# Reshaping an antibody's grip on a bacterial acylphosphatase

The surface covered here is a mixed one. Part of it is greasy, with an exposed tryptophan on a loop and a second tryptophan on a neighboring strand. Around these lie charged side chains, both arginines and aspartates, and the edges of strands whose backbone can take part in hydrogen bonds. A binder for this surface has to satisfy both characters at once.

The target is a bacterial acylphosphatase, a small enzyme that hydrolyzes acyl phosphates. The binder is an antibody Fv, a heavy and a light variable domain. All structures and binding outcomes described below are computed predictions; none has been measured.

Target sequence: MTATWQIVVHGLVQGVGFRAACVVEARRIGLAGWVRNRRDGTVEAIAHGEAEQLLALCEWMRQGPPGAQVSSCDVDRTWVAELPLKGFEQRASI

Starting binder, heavy then light chain: VH: EVQLQESGPGLVQPSQSLSITCTVSGFSLDSDSDHWVRQSPGKGLEWLGVINSVGSAIYNAAFISRLSISKDNSKSQVFFKMNSLQTNDTAIYFCVRHEGFRSYFQYWGQGTLVTVSA VL: DVLMTQTPLSLPVSLGDQASISCRSSQTLVVIEGFALVEWYLQKPGQSPKLLIYKASRRASGVPDRFSGSGSGTDFTLKISRVEAADLGVYYCFQGFYNPLTFGGGTKLEIK

A model of the two together, with the target as the first chain:
């Protein structure tokens, strides 16, 4: 069973290569979706796949790449339209 | 506080279309989504679908062939349209706000009764 | 579809009693950050459902602490430690993870 999660990390998470690293990790796990910066200083991932894949990305995002200091990780089931079944990309900041 | 109000036709004849407008007042975030739920004696509470803040919709597969959800953010309105109604579509129809990052339906409209009768 | 089975269908009580309502899912519900996407709602006559519990065990804003939720996997419980007249109505459980989202059939809490 597949789902789409919204994963938002707070803390020192922008300007540390988080989005690029998240793309690499999400692709390695096999998730579809995207990652972007938000104007509030957070990094947001929208990821689609199996529950264990989504949990794996969430656990990785709690750590982040070297240089990141993640203070919290909010996760919710999200309602964005179905993403492409393959591929994970970086999207423009909003 | 967020408030939702449904406006619908009340009575619909079989095979006709149903249109309901949900007007949302109060604060909204770009992570919020609006859901449609109906309640009938035969089926209880049924989730019908959802539309996100940017207008993308996902439907319950049982309704996808005849259900359309859309929105106009400039007017804070969500639109529900269901085609080919039958008498077992008689229900109270609710619009419901899901606040992002909370995974719950905190804000419900008061519902609008739709009766499908020949 | 994930079936949410509530028991009992009707729960007659006296005011001040403890009440317990069970909800069983047909599938193990996925855990996000150590909690399931299970919610409990109360619907009073003529009203819309009101959220009581989200993420299986967290009380919504303004919900008294005599309400508690628990459970994991397939078995979930709502407890009311001391039933008041305001607690009467129909209780629904709900799962928010698997499409379609599904509600339980309801449990009517009513006076003996």
């Amino acid at each position: 069973m597949t789902a789409t999660w919204q994963i938002v990390v707070h803390g020192l998470v922008q300007g540390v290569g988080f989005r690029a690293a998240c793309v690499v990790e999400a692709r390695r796990i096999g998730l579809a979706g995207w990652v972007r910066n938000r104007r509030d200083g957070t990094v947001e991932a929208i990821a689609h796949g199996e529950a264990e894949q989504l949990l794996a990305l969430c656990e990785w995002m709690r750590q982040g790449p070297p240089g990141a200091q993640v203070s919290s990780c909010d996760v919710d089931r999200t309602w964005v339209a179905e993403l492409p079944l393959k591929g994970f990309e970086q999207r423009a900041s909003i | 506080e967020v408030q939702l109000q449904e406006s619908g036709p009340g009575l619909v004849q079989p095979s006709q279309s149903l249109s309901i407008t949900c007007t949302v007042s109060g604060f909204s975030l770009d992570s919020d989504s609006d859901h449609w739920v109906r309640q009938s004696p035969g089926k209880g509470l049924e989730w019908l679908g959802v539309i996100n803040s940017v207008g993308s919709a996902i439907y319950n597969a049982a309704f996808i062939s005849r259900l359309s959800i859309s929105k106009d953010n400039s007017k804070s309105q969500v639109f529900f349209k269901m085609n080919s109604l039958q008498t077992n579509d008689t229900a109270i129809y609710f619009c419901v706000r899901h606040e992002g990052f909370r995974s719950y339906f905190q804000y419900w409209g008061q519902g609008t009764l739709v009766t499908v009768s020949a | 579809d994930v079936l949410m089975t509530q028991t009992p269908l009707s729960l007659p009580v006296s005011l001040g009693d403890q009440a317990s309502i069970s909800c069983r899912s047909s599938q193990t519900l996925v855990v996000i950050e150590g909690f399931a996407l299970v919610e409990w709602y109360l619907q009073k006559p003529g009203q819309s459902p009101k959220l009581l519990i989200y993420k299986a065990s967290r009380r919504a804003s303004g919900v008294p602490d005599r309400f508690s939720g628990s459970g994991s996997g397939t078995d979930f419980t709502l407890k009311i430690s001391r039933v008041e007249a305001a607690d009467l109505g129909v209780y629904y459980c709900f799962q928010g993870f698997y499409n379609p989202l599904t509600f339980g059939g309801g449990t009517k809490l009513e006076i003996k």

Residues are numbered sequentially along each chain, not by an antibody scheme. In the starting model, target Trp79 is the center of the heavy chain's contacts: heavy His35, Trp47, Val50, Asn52 and Ile58 all touch it, as does light Leu101. Light Phe97 lies against target Trp5, light Glu33 forms a salt bridge with target Arg62, and heavy Ser103 hydrogen-bonds to target Asp76. This design is the first incumbent, and each mutant below carries one replacement.

## Heavy phenylalanine 101 to tyrosine

The predicted affinity flag for heavy phenylalanine 101 to tyrosine reads flat, and the incumbent stays. The residue sits in CDR-H3. Phe101 touches target Gln6, while Tyr101 reaches Gln6, Ile46, Thr78 and Val80. Heavy His35 also gains a hydrogen bond to Trp79. The longer contact list brings no predicted gain; perhaps the aromatic ring, common to both residues, already supplies most of what this position offers.

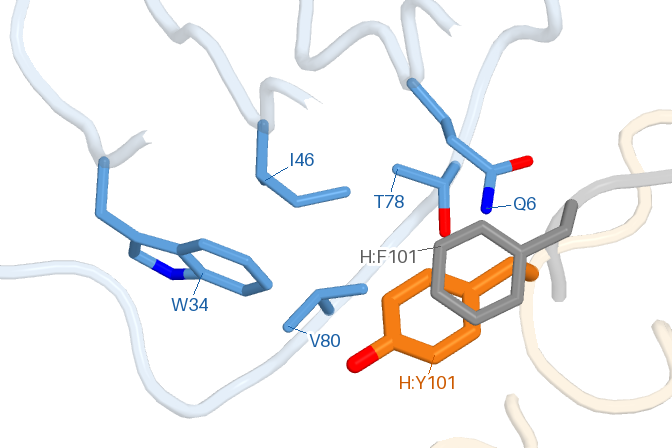
Heavy phenylalanine 101 to tyrosine near target Gln6, Ile46, Thr78 and Val80, with the old side chain in gray, the new one in orange and the target's residues in blue. Dashes in these pictures mark polar contacts in a single prediction; only those that persist from model to model count as bonds in the text.

## Light glycine 96 to valine

For the light glycine 96 to valine mutant, the predicted verdict is a greatly improved binder, and it becomes the new incumbent. In CDR-L3, Gly96 only grazes target Arg77; Val96 makes a backbone hydrogen bond to it. Nearby in CDR-L1, light Val31 now meets Val75 and light Phe35 meets Asp74, while light Ile32 trades Val75 for Arg62. A likely reason is that valine, bulkier than glycine, leaves the loop less flexible and holds its backbone in place.

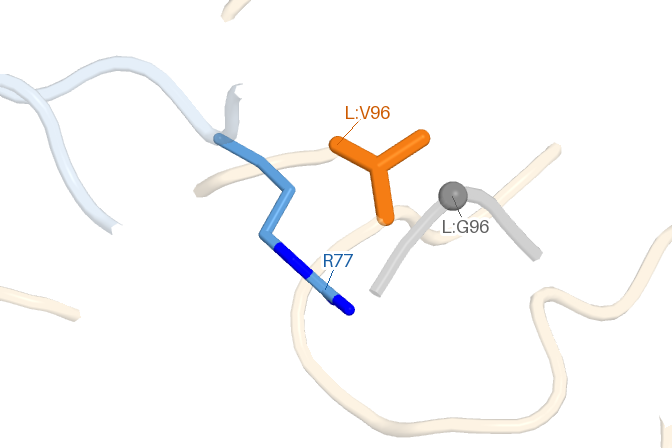
Light glycine 96 to valine beside target Arg77.

## Heavy phenylalanine 101 to methionine

Taken on its own, heavy phenylalanine 101 to methionine is predicted to be about neutral for binding, so the incumbent stays. Phe101 rests on target Gln6, and Met101 keeps that contact while adding Val80. Methionine is flexible and nonpolar but not aromatic. That it performs about as well suggests that this spot asks for no ring in particular, which also revises the guess made for tyrosine: a sizeable side chain may be enough.

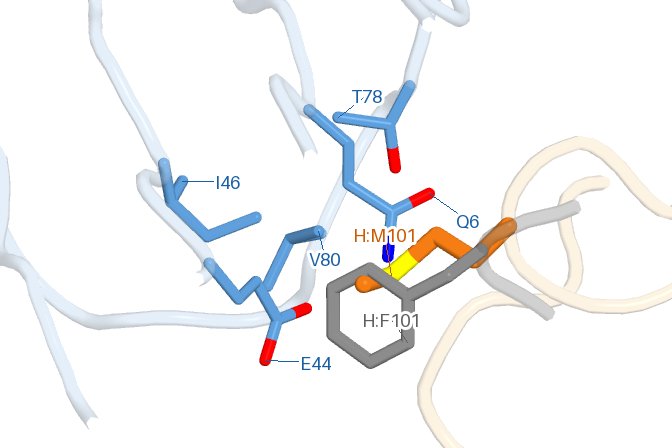
Heavy phenylalanine 101 to methionine near target Gln6, Ile46, Thr78 and Val80.

## Light leucine 101 to phenylalanine

In terms of predicted binding, light leucine 101 to phenylalanine is a large step backward from the incumbent, which is retained. Leu101, in CDR-L3, lies against target Trp79. For Phe101 the model settles on no reliable placement, so the contacts cannot show what goes amiss. Size is a reasonable suspicion: the phenylalanine ring is larger than leucine's side chain and may not fit beside the tryptophan.

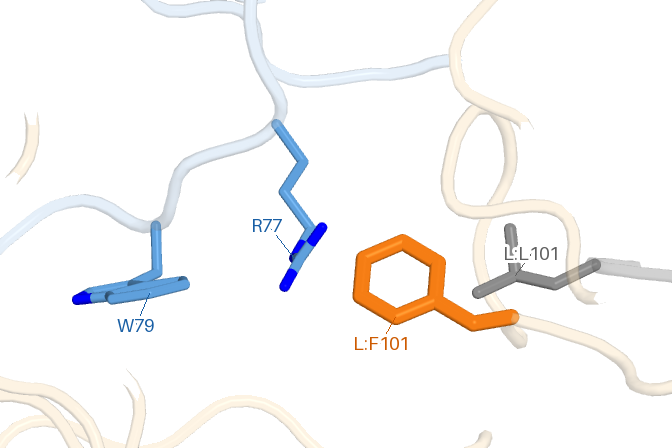
Light leucine 101 to phenylalanine near target Arg77 and Trp79.

## Light leucine 37 to tyrosine

Against the target, light leucine 37 to tyrosine is predicted to make for a much worse binder, and the incumbent holds. Leu37, in CDR-L1, has only a slight contact with target Val75, so little seems to be at stake. Yet the model finds no dependable position for Tyr37, and the contacts leave the size of the loss unexplained. Tyrosine is both bulkier and more polar than leucine, and either property could be the trouble.

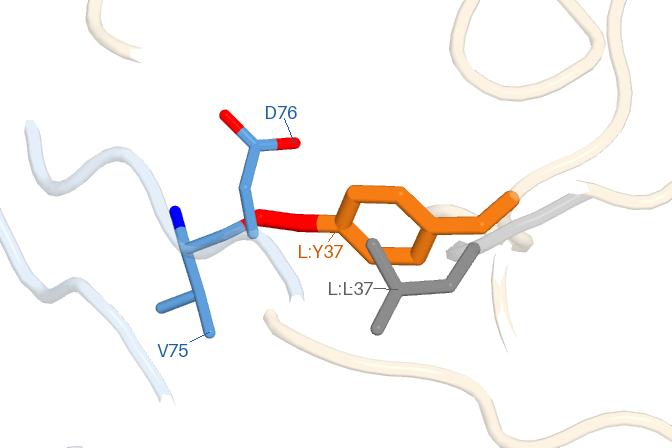
Light leucine 37 to tyrosine near target Val75 and Asp76.

## Light glutamate 33 to tyrosine

Light glutamate 33 to tyrosine makes predicted binding weaker, and the incumbent stays. In the incumbent, CDR-L1 residue Glu33 lies only loosely against target Arg62. Tyr33 appears busier: its side chain hydrogen-bonds to the backbone of Arg62 and touches Arg62, Ser72 and Cys73. Meanwhile light Val31 loses Trp5 and Val75. The replacement also removes a negative charge facing an arginine, which may cost more than the new contacts return.

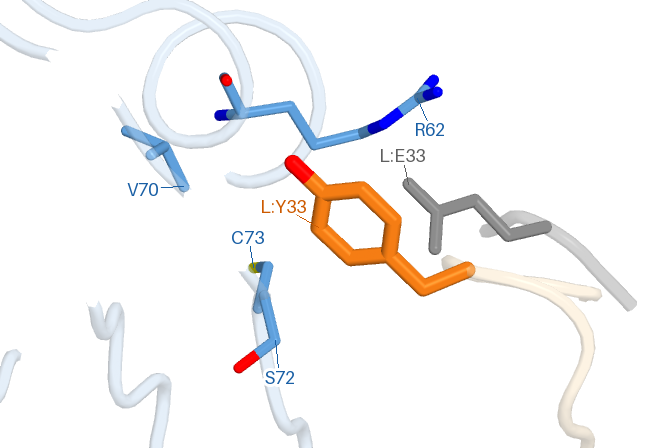
Light glutamate 33 to tyrosine near target Arg62, Ser72 and Cys73.

## Heavy histidine 35 to isoleucine

The predicted affinity flag for heavy histidine 35 to isoleucine reads down, and the incumbent is kept. His35, in CDR-H1, lies against target Trp79. Ile35 has no lasting contact with the target, and heavy His98 lets go of Trp79 as well; on the light chain, Ile32 leaves Arg62. Isoleucine is greasy but has no aromatic ring, and histidine's flat ring is probably the better partner for tryptophan.

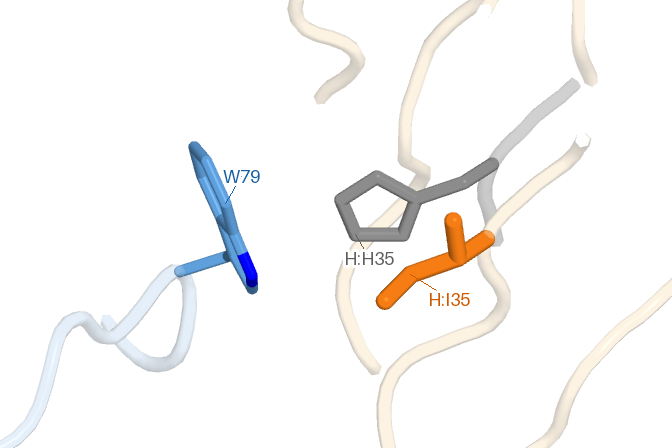
Heavy histidine 35 to isoleucine beside target Trp79.

## Light leucine 101 to glutamine

For the light leucine 101 to glutamine mutant, the predicted verdict is an impaired binder, and the incumbent remains. Gln101 still touches target Trp79, as Leu101 does, but its surroundings loosen. Heavy Asn52 loses its side-chain hydrogen bond to the backbone of Trp79, heavy His98 loses its contact with the same residue, and light Phe97 loses a backbone hydrogen bond to Arg77. Glutamine's polar end is probably a poorer match than leucine for a greasy tryptophan.

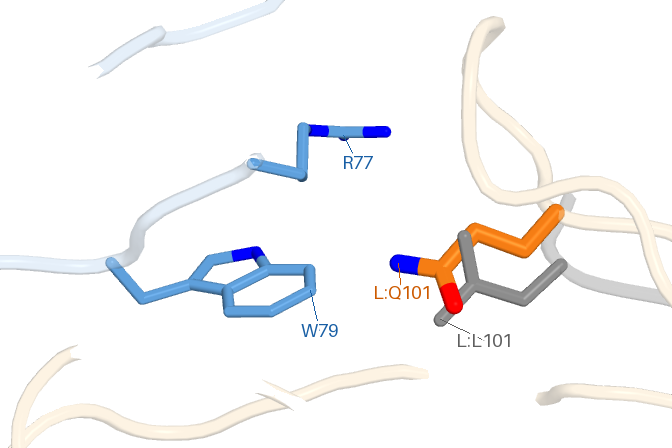
Light leucine 101 to glutamine near target Arg77 and Trp79.

## Light glutamate 33 to aspartate

Taken on its own, light glutamate 33 to aspartate is predicted to favor binding, and this mutant becomes the incumbent. Where Glu33 has only a loose contact with target Arg62, Asp33 forms a salt bridge with it, and its side chain also hydrogen-bonds to the backbone of Cys73. Light Ile32 gains Glu59. Aspartate keeps the negative charge that tyrosine gives up, and its shorter side chain may simply suit the space better.

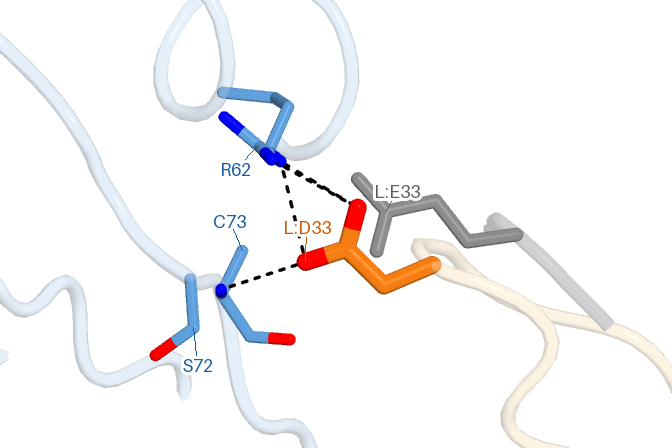
Light glutamate 33 to aspartate near target Arg62, Ser72 and Cys73.

## Heavy glycine 100 to lysine

In terms of predicted binding, heavy glycine 100 to lysine is neither a clear gain nor a clear loss relative to the incumbent, which stays. In CDR-H3, Gly100 makes a backbone hydrogen bond to target Thr78. Lys100 has no stable contact, and the neighboring heavy Phe101 drops Ile46 and Val80, though light Tyr98 picks up Ala51. On contacts alone a loss might be expected; the even result suggests that this stretch of the loop contributes little.

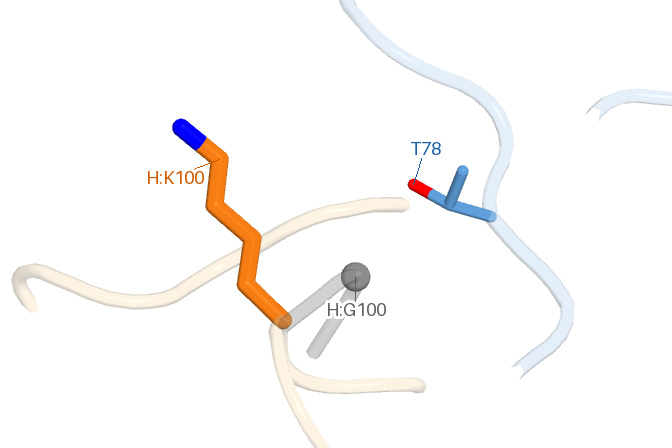
Heavy glycine 100 to lysine near target Thr78.

## Light arginine 58 to lysine

Against the target, light arginine 58 to lysine is predicted to make for an essentially unchanged binder, and the incumbent stays. Arg58, in CDR-L2, forms a salt bridge with target Asp74, whereas Lys58 makes no settled contact. Losing a salt bridge at no predicted cost may seem odd. Lysine does keep the positive charge, so some general attraction to the aspartate may persist without a defined pairing.

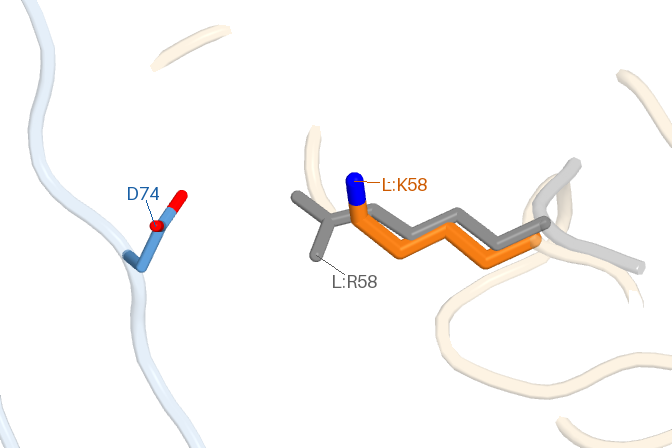
Light arginine 58 to lysine near target Asp74.

## Light valine 31 to phenylalanine

Light valine 31 to phenylalanine makes predicted binding much weaker, and the incumbent is retained. Val31, in CDR-L1, touches target Trp5 and Val75. Phe31 gives up both and meets Leu55 instead, and light Phe35 loses Asp74. The new side chain is no less greasy than the old, so the likelier problem is size: phenylalanine may be too large for the place valine occupies.

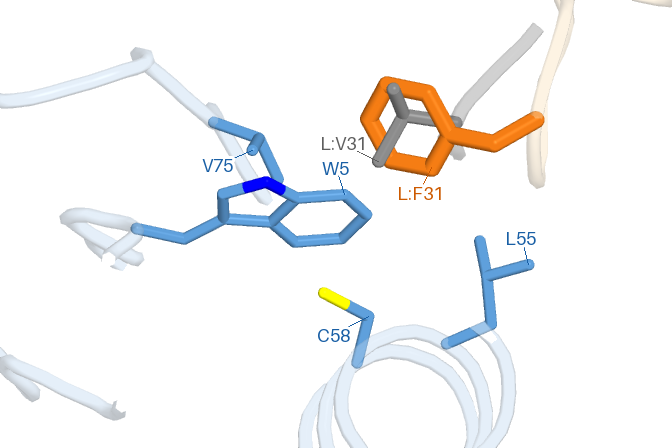
Light valine 31 to phenylalanine near target Trp5, Leu55 and Val75.

## Light tyrosine 98 to valine

The predicted affinity flag for light tyrosine 98 to valine reads up, and this mutant becomes the incumbent. Tyr98, in CDR-L3, only brushes target Ala51 and Arg77; Val98 settles against Met1. Its neighbors gain too: light Phe97 makes a backbone hydrogen bond to Trp5 and touches Ala51, and light Asn99 pairs backbone to backbone with Thr2. Heavy Phe101, however, loses Gln6, Ile46 and Val80. The smaller valine may let the light-chain loop lie closer to the target.

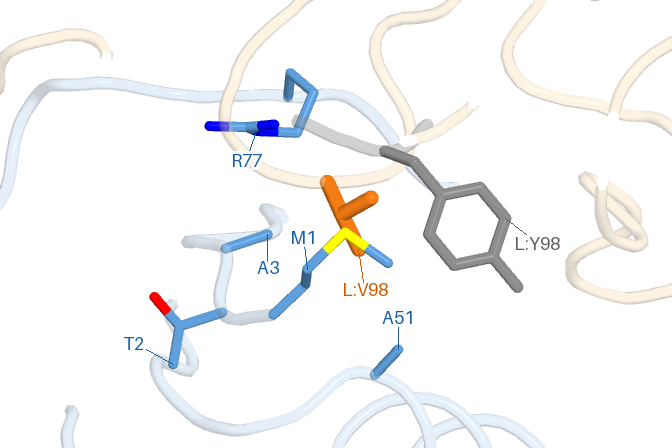
Light tyrosine 98 to valine near target Met1, Thr2, Ala51 and Arg77.

## Light phenylalanine 97 to leucine

For the light phenylalanine 97 to leucine mutant, the predicted verdict is a badly impaired binder, and the incumbent stays. Phe97, in CDR-L3, touches target Trp5, Ala51 and Leu55 and makes a backbone hydrogen bond to Trp5. Leu97 keeps only the Trp5 contact, its backbone now bonding to Arg77. Elsewhere, light Lys55 loses its hydrogen bond to the backbone of Val75. Leucine is smaller and lacks a ring, so it probably fills this greasy site less completely.

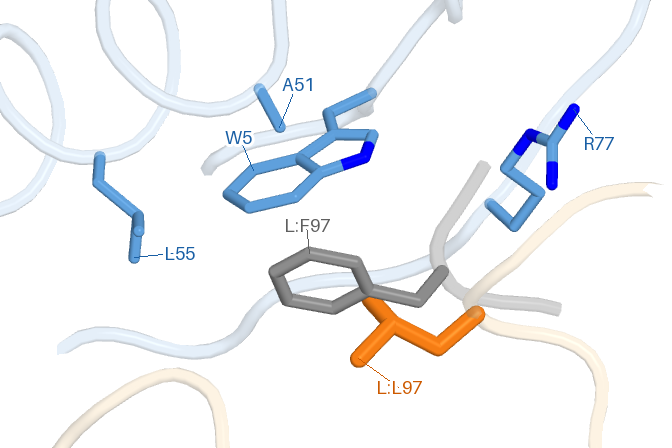
Light phenylalanine 97 to leucine near target Trp5, Ala51, Leu55 and Arg77.

## Heavy phenylalanine 101 to tyrosine, on the current incumbent

Taken on its own, heavy phenylalanine 101 to tyrosine is again predicted to be roughly neutral, and the incumbent stays. The background differs from the first test: Phe101 now has no steady contact with the target, while Tyr101 touches Gln6 and Val80. Even so, the regained contacts bring no predicted advantage, which suggests that contacts at this position carry little weight.

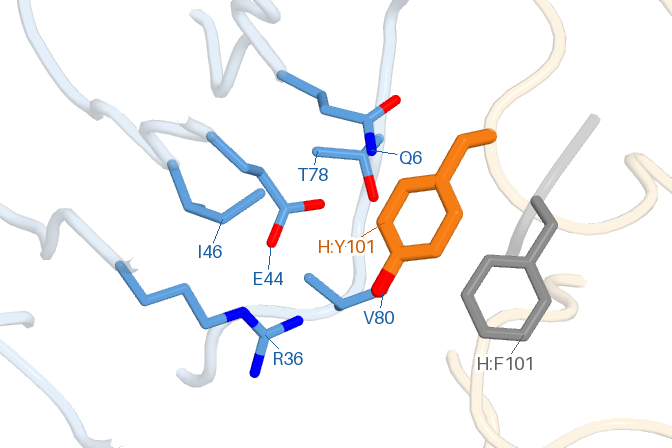
Heavy phenylalanine 101 to tyrosine on the later background, near target Gln6, Ile46, Thr78 and Val80.

## Light asparagine 99 to aspartate

In terms of predicted binding, light asparagine 99 to aspartate is an improvement over the incumbent, and it takes that place. In CDR-L3, Asn99 hydrogen-bonds to target Arg77 and pairs backbone to backbone with Thr2. Asp99 keeps the Thr2 pairing and turns the Arg77 contact into a salt bridge. Heavy Phe101 returns to Gln6, Thr78 and Val80, while heavy Ser33 and Asn52 lose contacts with Trp79. The likely benefit is charge: a negative aspartate suits a positive arginine better than a neutral asparagine does.

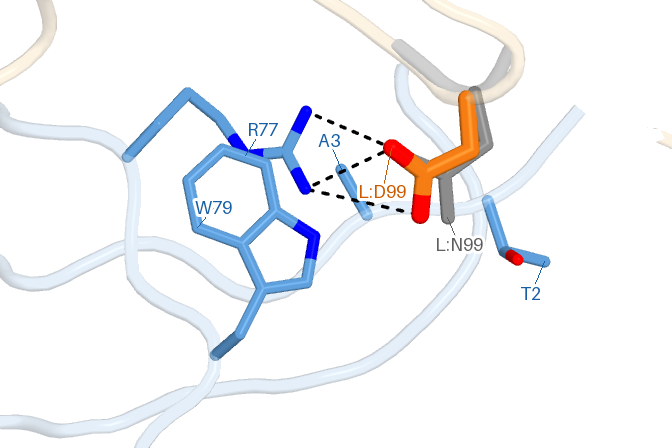
Light asparagine 99 to aspartate near target Thr2, Arg77 and Trp79.

## The best design

The last incumbent is the best design overall, and it is predicted to bind far better than the starting one. It carries four replacements, all in the light chain: glutamate 33 to aspartate, glycine 96 to valine, tyrosine 98 to valine and asparagine 99 to aspartate.

Final binder, heavy then light chain: VH: EVQLQESGPGLVQPSQSLSITCTVSGFSLDSDSDHWVRQSPGKGLEWLGVINSVGSAIYNAAFISRLSISKDNSKSQVFFKMNSLQTNDTAIYFCVRHEGFRSYFQYWGQGTLVTVSA VL: DVLMTQTPLSLPVSLGDQASISCRSSQTLVVIDGFALVEWYLQKPGQSPKLLIYKASRRASGVPDRFSGSGSGTDFTLKISRVEAADLGVYYCFQVFVDPLTFGGGTKLEIK

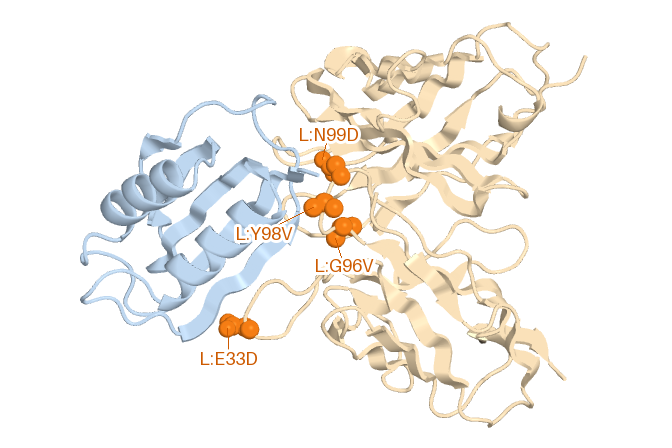
The whole final complex, with the target in pale blue, the binder in pale orange and the side chains that differ from the start shown as orange spheres.

## What this target wants from a binder

The predictions favor a light chain that matches the target's charges and fits closely around its greasy patches. Target Arg62 and Arg77 each call for a negative partner. At light 33, aspartate is favored over glutamate, and tyrosine fares worse than either; at light 99, aspartate is favored over asparagine.

Among the greasy positions, size matters as much as character. Light 97 favors phenylalanine over leucine against Trp5, Ala51 and Leu55. Light 31 favors valine over phenylalanine, and light 37 favors leucine over tyrosine, though the model does not show why. Valine is preferred to glycine at light 96 and to tyrosine at light 98, where the benefit seems to come partly through neighboring residues.

Around Trp79, the predictions favor histidine at heavy 35 over isoleucine, and leucine at light 101 over either phenylalanine or glutamine. Heavy 101 is tolerant: phenylalanine, tyrosine and methionine come out about equal. Heavy 100 and light 58 also accept the one change tried at each.

What the predictions advise against is extra bulk at light 31, 37 and 101, and the loss of negative charge at light 33. They also caution against counting contacts: tyrosine at light 33 gains several and still fares worse, while tyrosine at heavy 101 gains several and fares no better. Only one or two alternatives were tried at each position, so these preferences hold among the residues compared, not among all possible ones.